The target is a bacterial DUF4160 domain-containing protein.

Target sequence: MGKVRRGGYIIVWWAGDHEPRHVHVKTSSGRKLGRLDITAMQGLEGWLPDRKLIEVIQQLKTEGRL

Starting nanobody, numbered sequentially along the chain: QVQLVESGGGSVQAGGSLRLSCVASGDTDSINVYGWFRQAPGKEREGVAALYTLLGTTYYADSVKGRFTVSLDNAKNTVYLQMNSLKPEDTALYYCAATSGTASLKPKPEEYDYWGQGTQVTVSA

The predicted pose of the binder on its target:
Amino acid sequence: MGKVRRGGYIIVWWAGDHEPRHVHVKTSSGRKLGRLDITAMQGLEGWLPDRKLIEVIQQLKTEGRL
Amino acid sequence: QVQLVESGGGSVQAGGSLRLSCVASGDTDSINVYGWFRQAPGKEREGVAALYTLLGTTYYADSVKGRFTVSLDNAKNTVYLQMNSLKPEDTALYYCAATSGTASLKPKPEEYDYWGQGTQVTVSA
């Protein structure tokens, strides 16, 4: 299980979770946004991430954590 | 801060075409999603189309799919709504809107931070 609080978001993921490859996202205030497909960069429940969230995901990929 | 100014509304006969323009100014690099909404008299404001700036993903309401096209000219900071095969039921006040935050793909007015003044489209039989 990976978890990070960064950029106003709480992002959680599990190794071996089902496809497509995704993370679970809340705001720092605790509001659930849902699952984010990190290849497509689009919410699986039909939501669109903002630039700040995209930057956090890219940072985590660069760090080797995603 | 973002300002939005619509133009291109007018009167047209059914079957005709109009192209609406929405010029964005201010902190336009922060815009995540542009939306087009419309409101007919006595009806609630409805989402017509949306464009996700990062990936170019578009949404269209079922009532306009295949007839309307949203596009963005980044060089001019202008979003367009091309409206073809217009019908009398397309008559409404059309609004351009934008948000810098997360949003639903299907546009919801409460998720949009910035709004234009509206431009009237009237389609006669």

All structures and effects on binding are computed predictions, not measurements.

## Design 1

L55F/T57S, in the binder's CDR2, ranks worse than the starting nanobody, which serves as the reference until a design improves on it. Originally, L55 grazes target A40 and M41, and T57 grazes target Q42. The variant has no reliable pose, which these marginal contacts do little to explain.

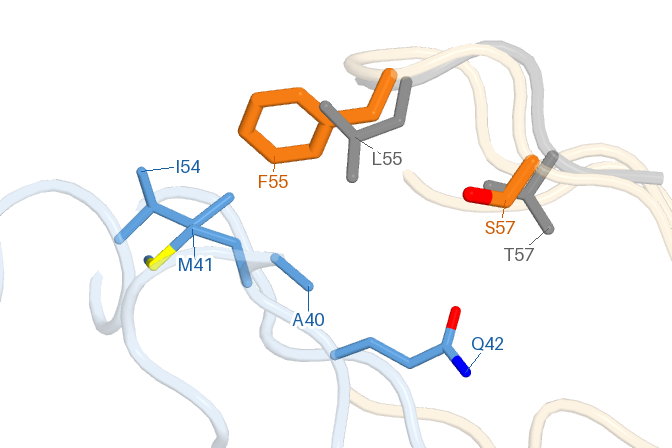
L55F/T57S near target A40, M41, Q42 and I54, with old side chains in gray, new ones in orange and target residues in blue. Each close-up shows one of several predicted models, with close polar atoms joined by dashes; the text counts only contacts that most of the models share.

## Design 2

Y52L, also in CDR2, is predicted to impair binding. The tyrosine packs against target loop residues L48 and P49 and hydrogen-bonds to the P49 backbone. Leucine lacks the hydroxyl for that bond, which may be why no dependable pose emerges in this background.

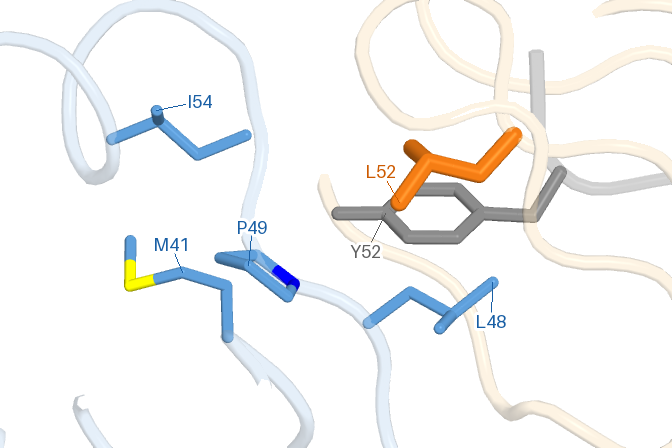
Y52L near target M41, L48, P49 and I54.

## Design 3

T53I/T102V ranks better and becomes the reference. Neither side chain at binder position 53 contacts the target consistently. In CDR3, V102 keeps the threonine's packing against target P49 and D50 and adds W47. Replacing a hydroxyl with a methyl plausibly suits these nonpolar rings, although an indirect contribution from I53 cannot be excluded.

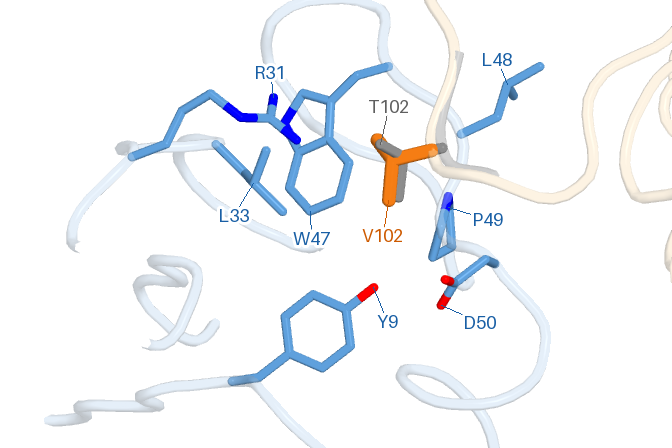
T102V near target W47, P49 and D50.

## Design 4

With L105F in CDR3, predicted binding is sharply reduced. L105 forms a backbone-to-backbone hydrogen bond with target G46 and packs against target L48. The variant cannot be placed with confidence, suggesting that a rigid ring fits here less well than leucine.

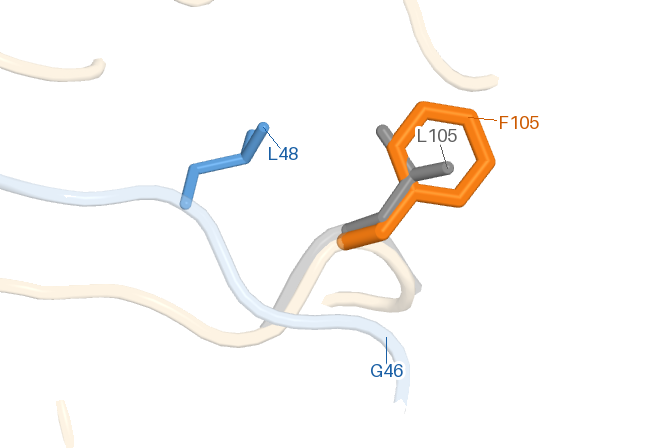
L105F near target G46 and L48.

## Design 5

D29E, in CDR1, leaves predicted binding essentially unchanged and is not retained. Both residues hydrogen-bond to target R51 through their backbone, so the length of the acidic side chain appears to matter little.

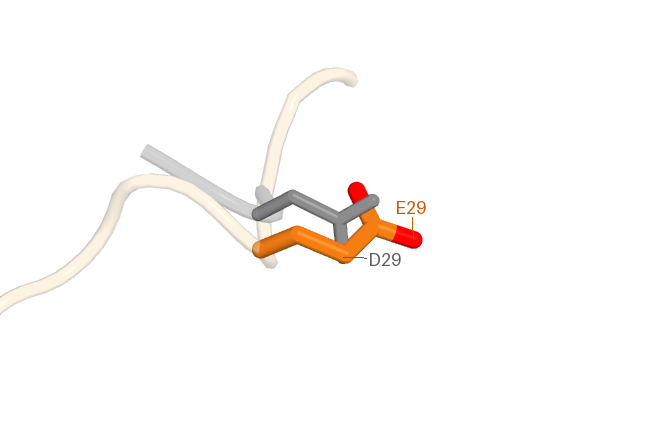
D29E, with no target residue close enough to be drawn.

## Design 6

The CDR1 pair I31L/V33G is predicted to destabilize the complex. Binder position 31 only brushes target R51 with either residue, while G33 gives up the valine's light contact with target L48. Binder Y52 also loses its hydrogen bond to target P49. Glycine may remove support for neighboring residues, but its effect is not isolated.

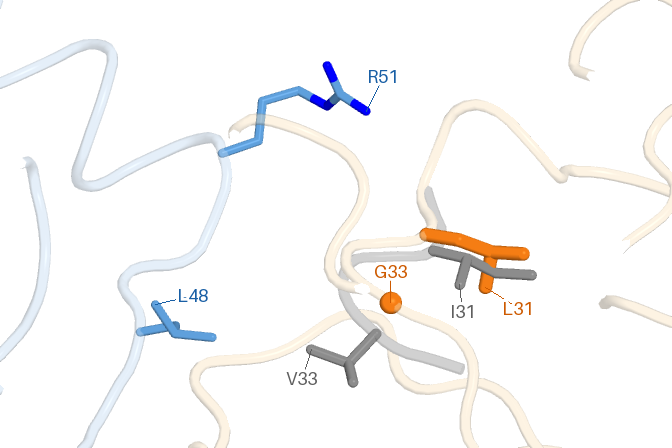
I31L/V33G near target L48 and R51.

## Design 7

Y52V/A103G ranks far worse. In the reference, Y52 engages target L48 and P49, and the A103 backbone hydrogen-bonds to that of L48. No credible pose remains. Valine shortens the reach of CDR2 and glycine may loosen CDR3, so either could be responsible.

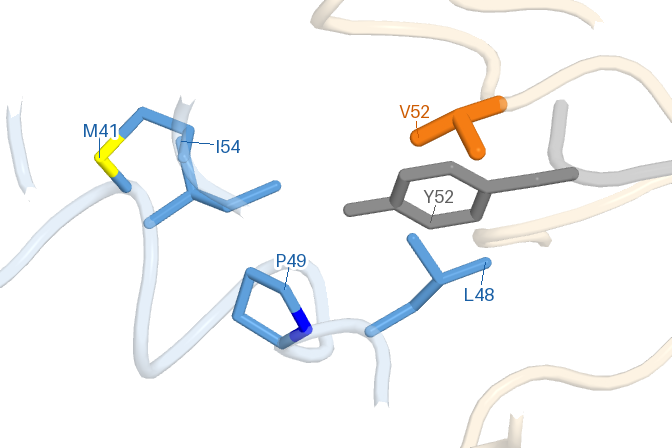
Y52V near target M41, L48, P49 and I54.

## Design 8

A103V is predicted to improve binding and is carried forward. V103 preserves the backbone hydrogen bond to target L48 and now also packs against that residue, while binder L105 ceases to. This single change suggests that a compact, branched hydrocarbon complements L48 better than a methyl group.

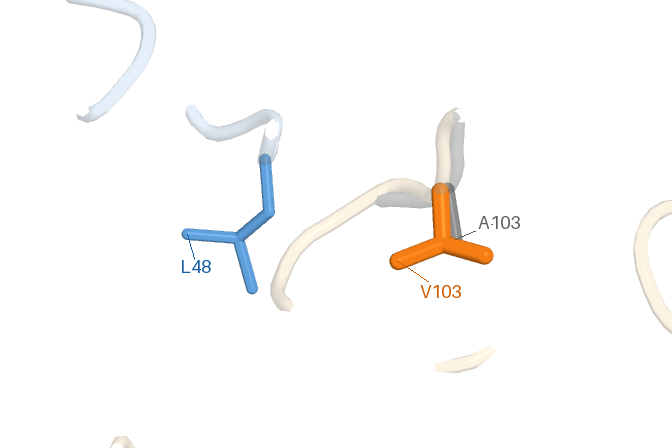
A103V beside target L48.

## Design 9

V103E/L105R is predicted to destabilize the complex severely. The original residues pair with the backbone of target L48 and G46, respectively, and V103 packs against L48. The variant yields no trustworthy pose, probably because charged groups are costly to bury against this nonpolar stretch.

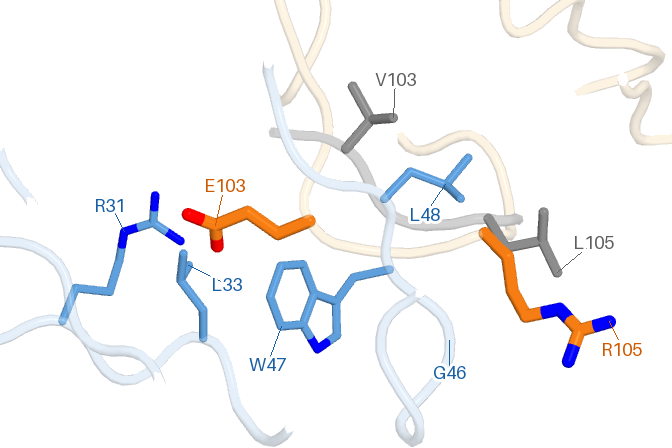
V103E/L105R laid onto the earlier design's pose, near target G46, W47 and L48.

## Design 10

For I31L/Y52L, predicted binding is improved, giving a new reference. Binder position 31 goes from grazing target R51 to bonding with it through the backbone. L52 gives up the packing and hydrogen bond with target P49, keeps L48 and reaches the helix residue I54.

Elsewhere, binder L55 gains packing against target I54 and binder L105 regains L48, while binder D29 loses its hydrogen bond to R51 and binder L54 its packing there. Both changes appeared earlier in designs that ranked worse, so their value seems to depend on the surrounding sequence.

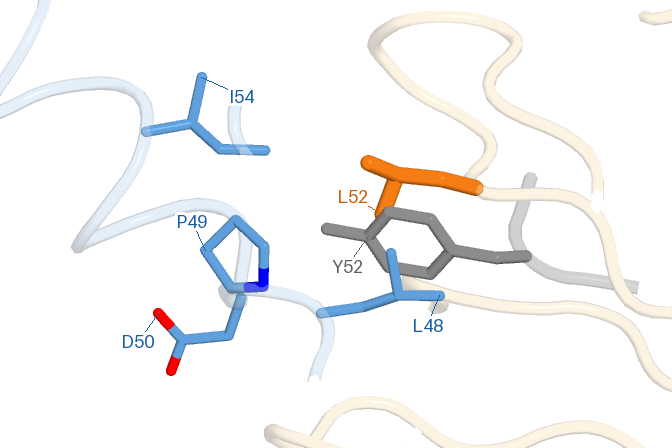
Y52L near target L48, P49, D50 and I54.

## Design 11

V103T/S104T ranks much worse than the reference. V103 packs and hydrogen-bonds with target L48, whereas S104 only skims target G46 and W47. The variant's placement is uncertain. A hydroxyl at 103 may suit L48 poorly, or the added branch at 104 may strain the loop.

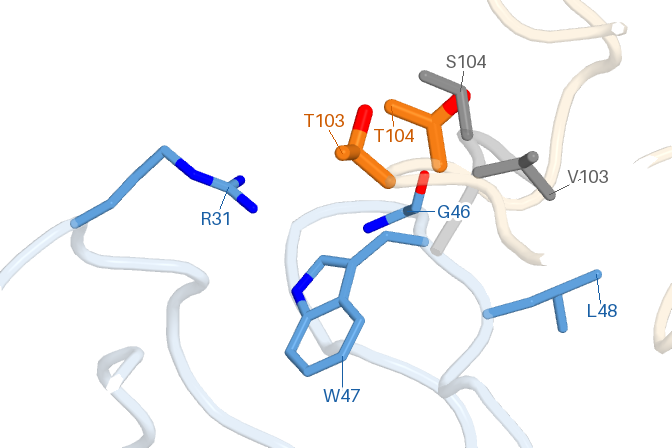
V103T/S104T laid onto the earlier design's pose, near target G46, W47 and L48.

## Design 12

Predicted binding is greatly reduced by V102L/L105D. V102 sits against target W47, P49 and D50, while L105 packs against G46 and L48 and bonds to the G46 backbone. No reliable pose is found. Aspartate puts charge at a hydrophobic contact, and the longer leucine at 102 may also fit badly.

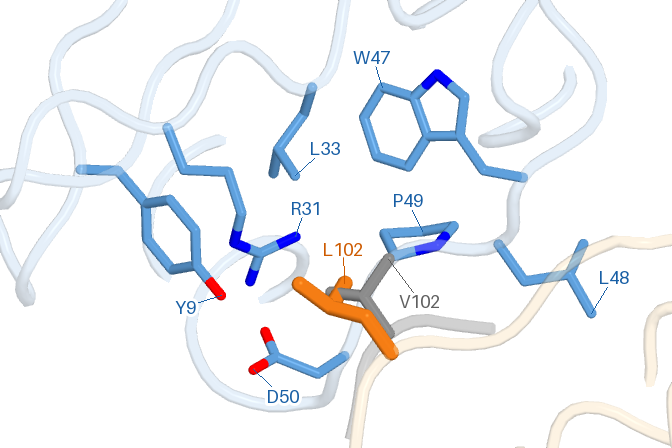
V102L near target W47, P49 and D50.

## Design 13

L52F/L105F is predicted to impair binding strongly. F52 retains target L48 but loses I54. F105 keeps the backbone bond to target G46 and contact with L48, but no longer packs against G46. Binder V103 also loses its packing on L48, suggesting that the larger rings disturb the close fit around that residue.

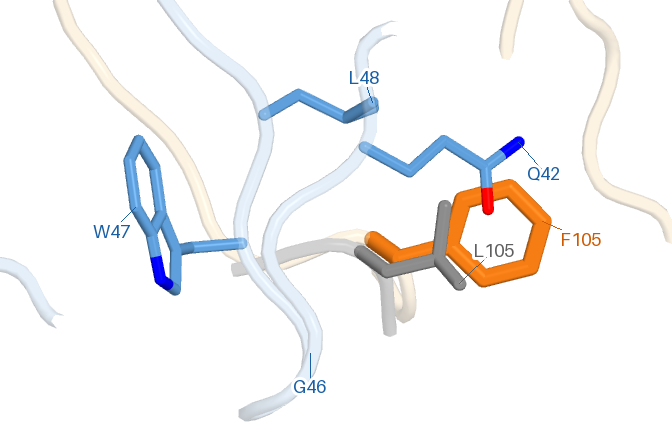
L105F near target Q42, G46, W47 and L48.

## Design 14

V103R ranks far worse. Valine provides both backbone pairing and packing with target L48, whereas the arginine variant has no convincing pose. A long, charged side chain probably suits this contact poorly, and the nearby target R31 and K32 could repel it.

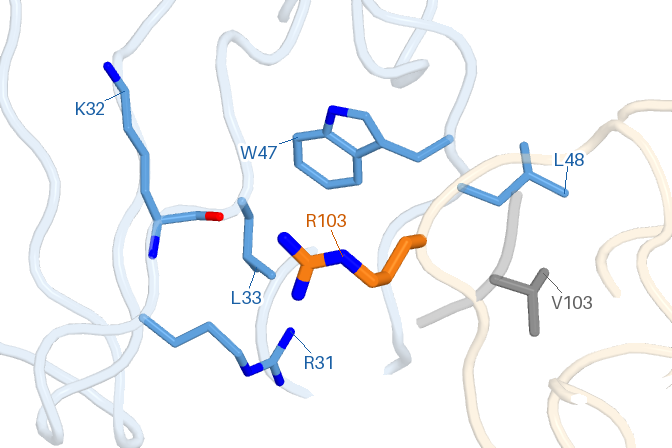
V103R laid onto the earlier design's pose, near target R31, K32 and L48.

## Design 15

D29S/L54M is predicted to stabilize the complex and becomes the reference. Binder position 29 has only marginal contact with target R51 before and after. M54 keeps the leucine's packing against target I54 and adds R51. Flexible methionine may lie well along the arginine's aliphatic stem, though the serine's contribution is not separated.

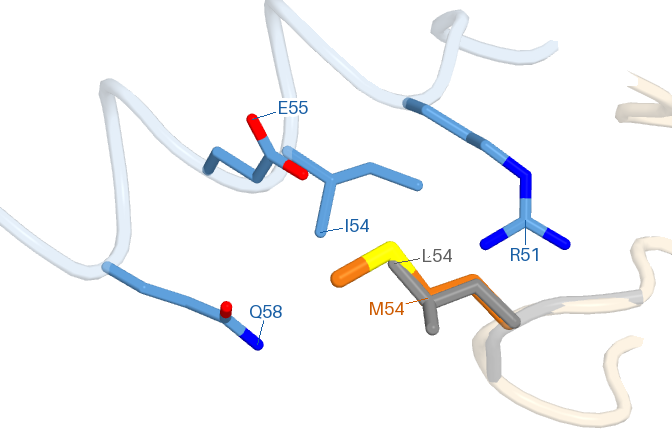
L54M near target R51, I54, E55 and Q58.

## Design 16

With L52Y/S100N, predicted binding is much reduced. The restored tyrosine contacts target L48 but loses I54, without recovering its bond to P49. Binder position 100 stays at the fringe of target D50. Binder T57 and V103 lose their packing against target Q42 and L48, respectively, so the interface may now accommodate leucine better at 52.

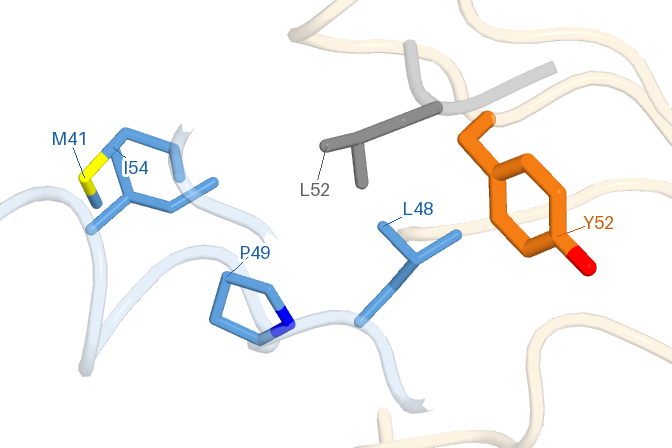
L52Y near target M41, L48, P49 and I54.

## Design 17

L31V/M54E is predicted to destabilize the complex substantially. In the reference, the L31 backbone bonds to target R51, and M54 packs against R51 and I54. The variant has no well-defined pose. Glutamate could in principle pair with R51, but it sacrifices hydrophobic surface and lies near target E55. Valine at 31 may also contribute.

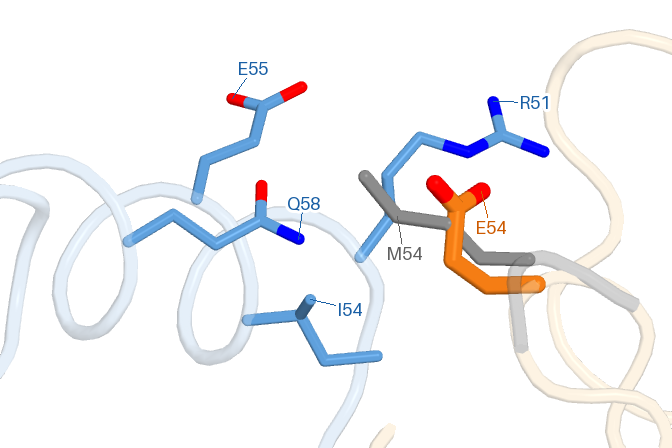
M54E near target R51, I54, E55 and Q58.

## Design 18

L52I/V102I ranks far worse. I52 keeps target L48 but loses I54. V102 by now contacts target L33, W47, P49 and D50, and I102 exchanges W47 for Y9. Binder T57 also loses target Q42. Both changes preserve hydrophobicity, so side-chain shape is the likely cause.

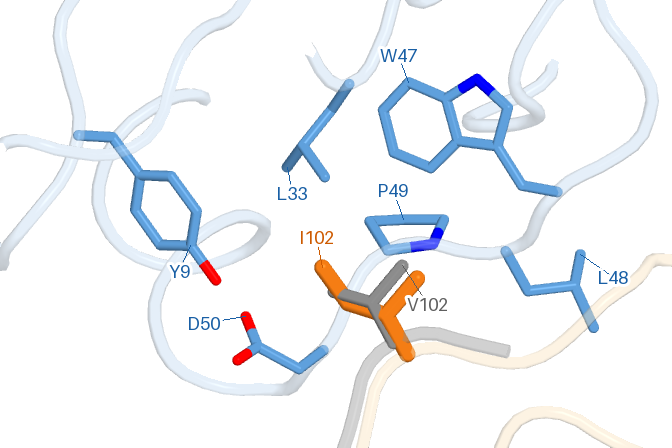
V102I near target Y9, L33, W47, P49 and D50.

## Overall result

Design 15 is the best overall, carrying D29S/I31L/Y52L/T53I/L54M/T102V/A103V. It ranks far better than the starting nanobody, and its interface is predicted with confidence.

Final sequence: QVQLVESGGGSVQAGGSLRLSCVASGDTSSLNVYGWFRQAPGKEREGVAALLIMLGTTYYADSVKGRFTVSLDNAKNTVYLQMNSLKPEDTALYYCAATSGVVSLKPKPEEYDYWGQGTQVTVSA

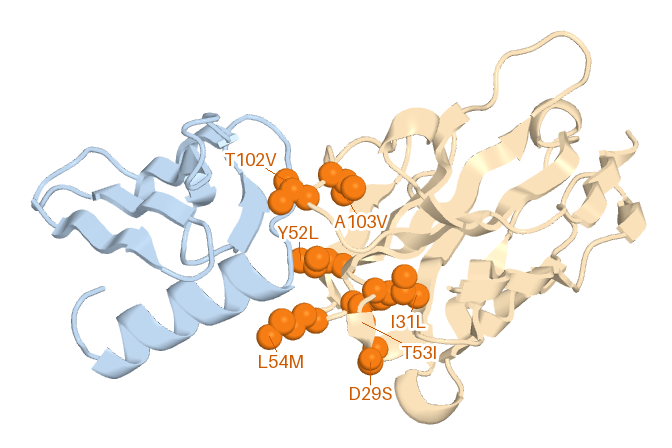
The final complex, with the target in pale blue, the binder in pale orange and side chains that differ from the start as orange spheres.

The predictions favor a binder that pairs with the backbone of the target's G46–D50 loop and covers it with closely fitted aliphatic side chains. In CDR3, V103 and L105 bond to the backbone of target L48 and G46 and both pack against L48, while V102 contacts target L33, W47, P49 and D50. In CDR1, N32, which was never varied, bonds to the target P49 backbone and packs against D50, and the L31 backbone bonds to target R51.

In CDR2, the predictions favor nonpolar residues against the target helix. L52 bridges target L48 and I54, although leucine is favored only in the later background. M54 covers target R51 and I54, L55 contacts target M41 and I54, and the polar T57 rests on target Q42.

The predictions disfavor phenylalanine at binder position 105 and arginine at 103 most directly. From paired changes, and so with less certainty, they also argue against charge at 54 or 105, glutamate or threonine at 103, glycine at 33 or 103, residues larger than valine at 102, and aromatic or β-branched replacements for L52.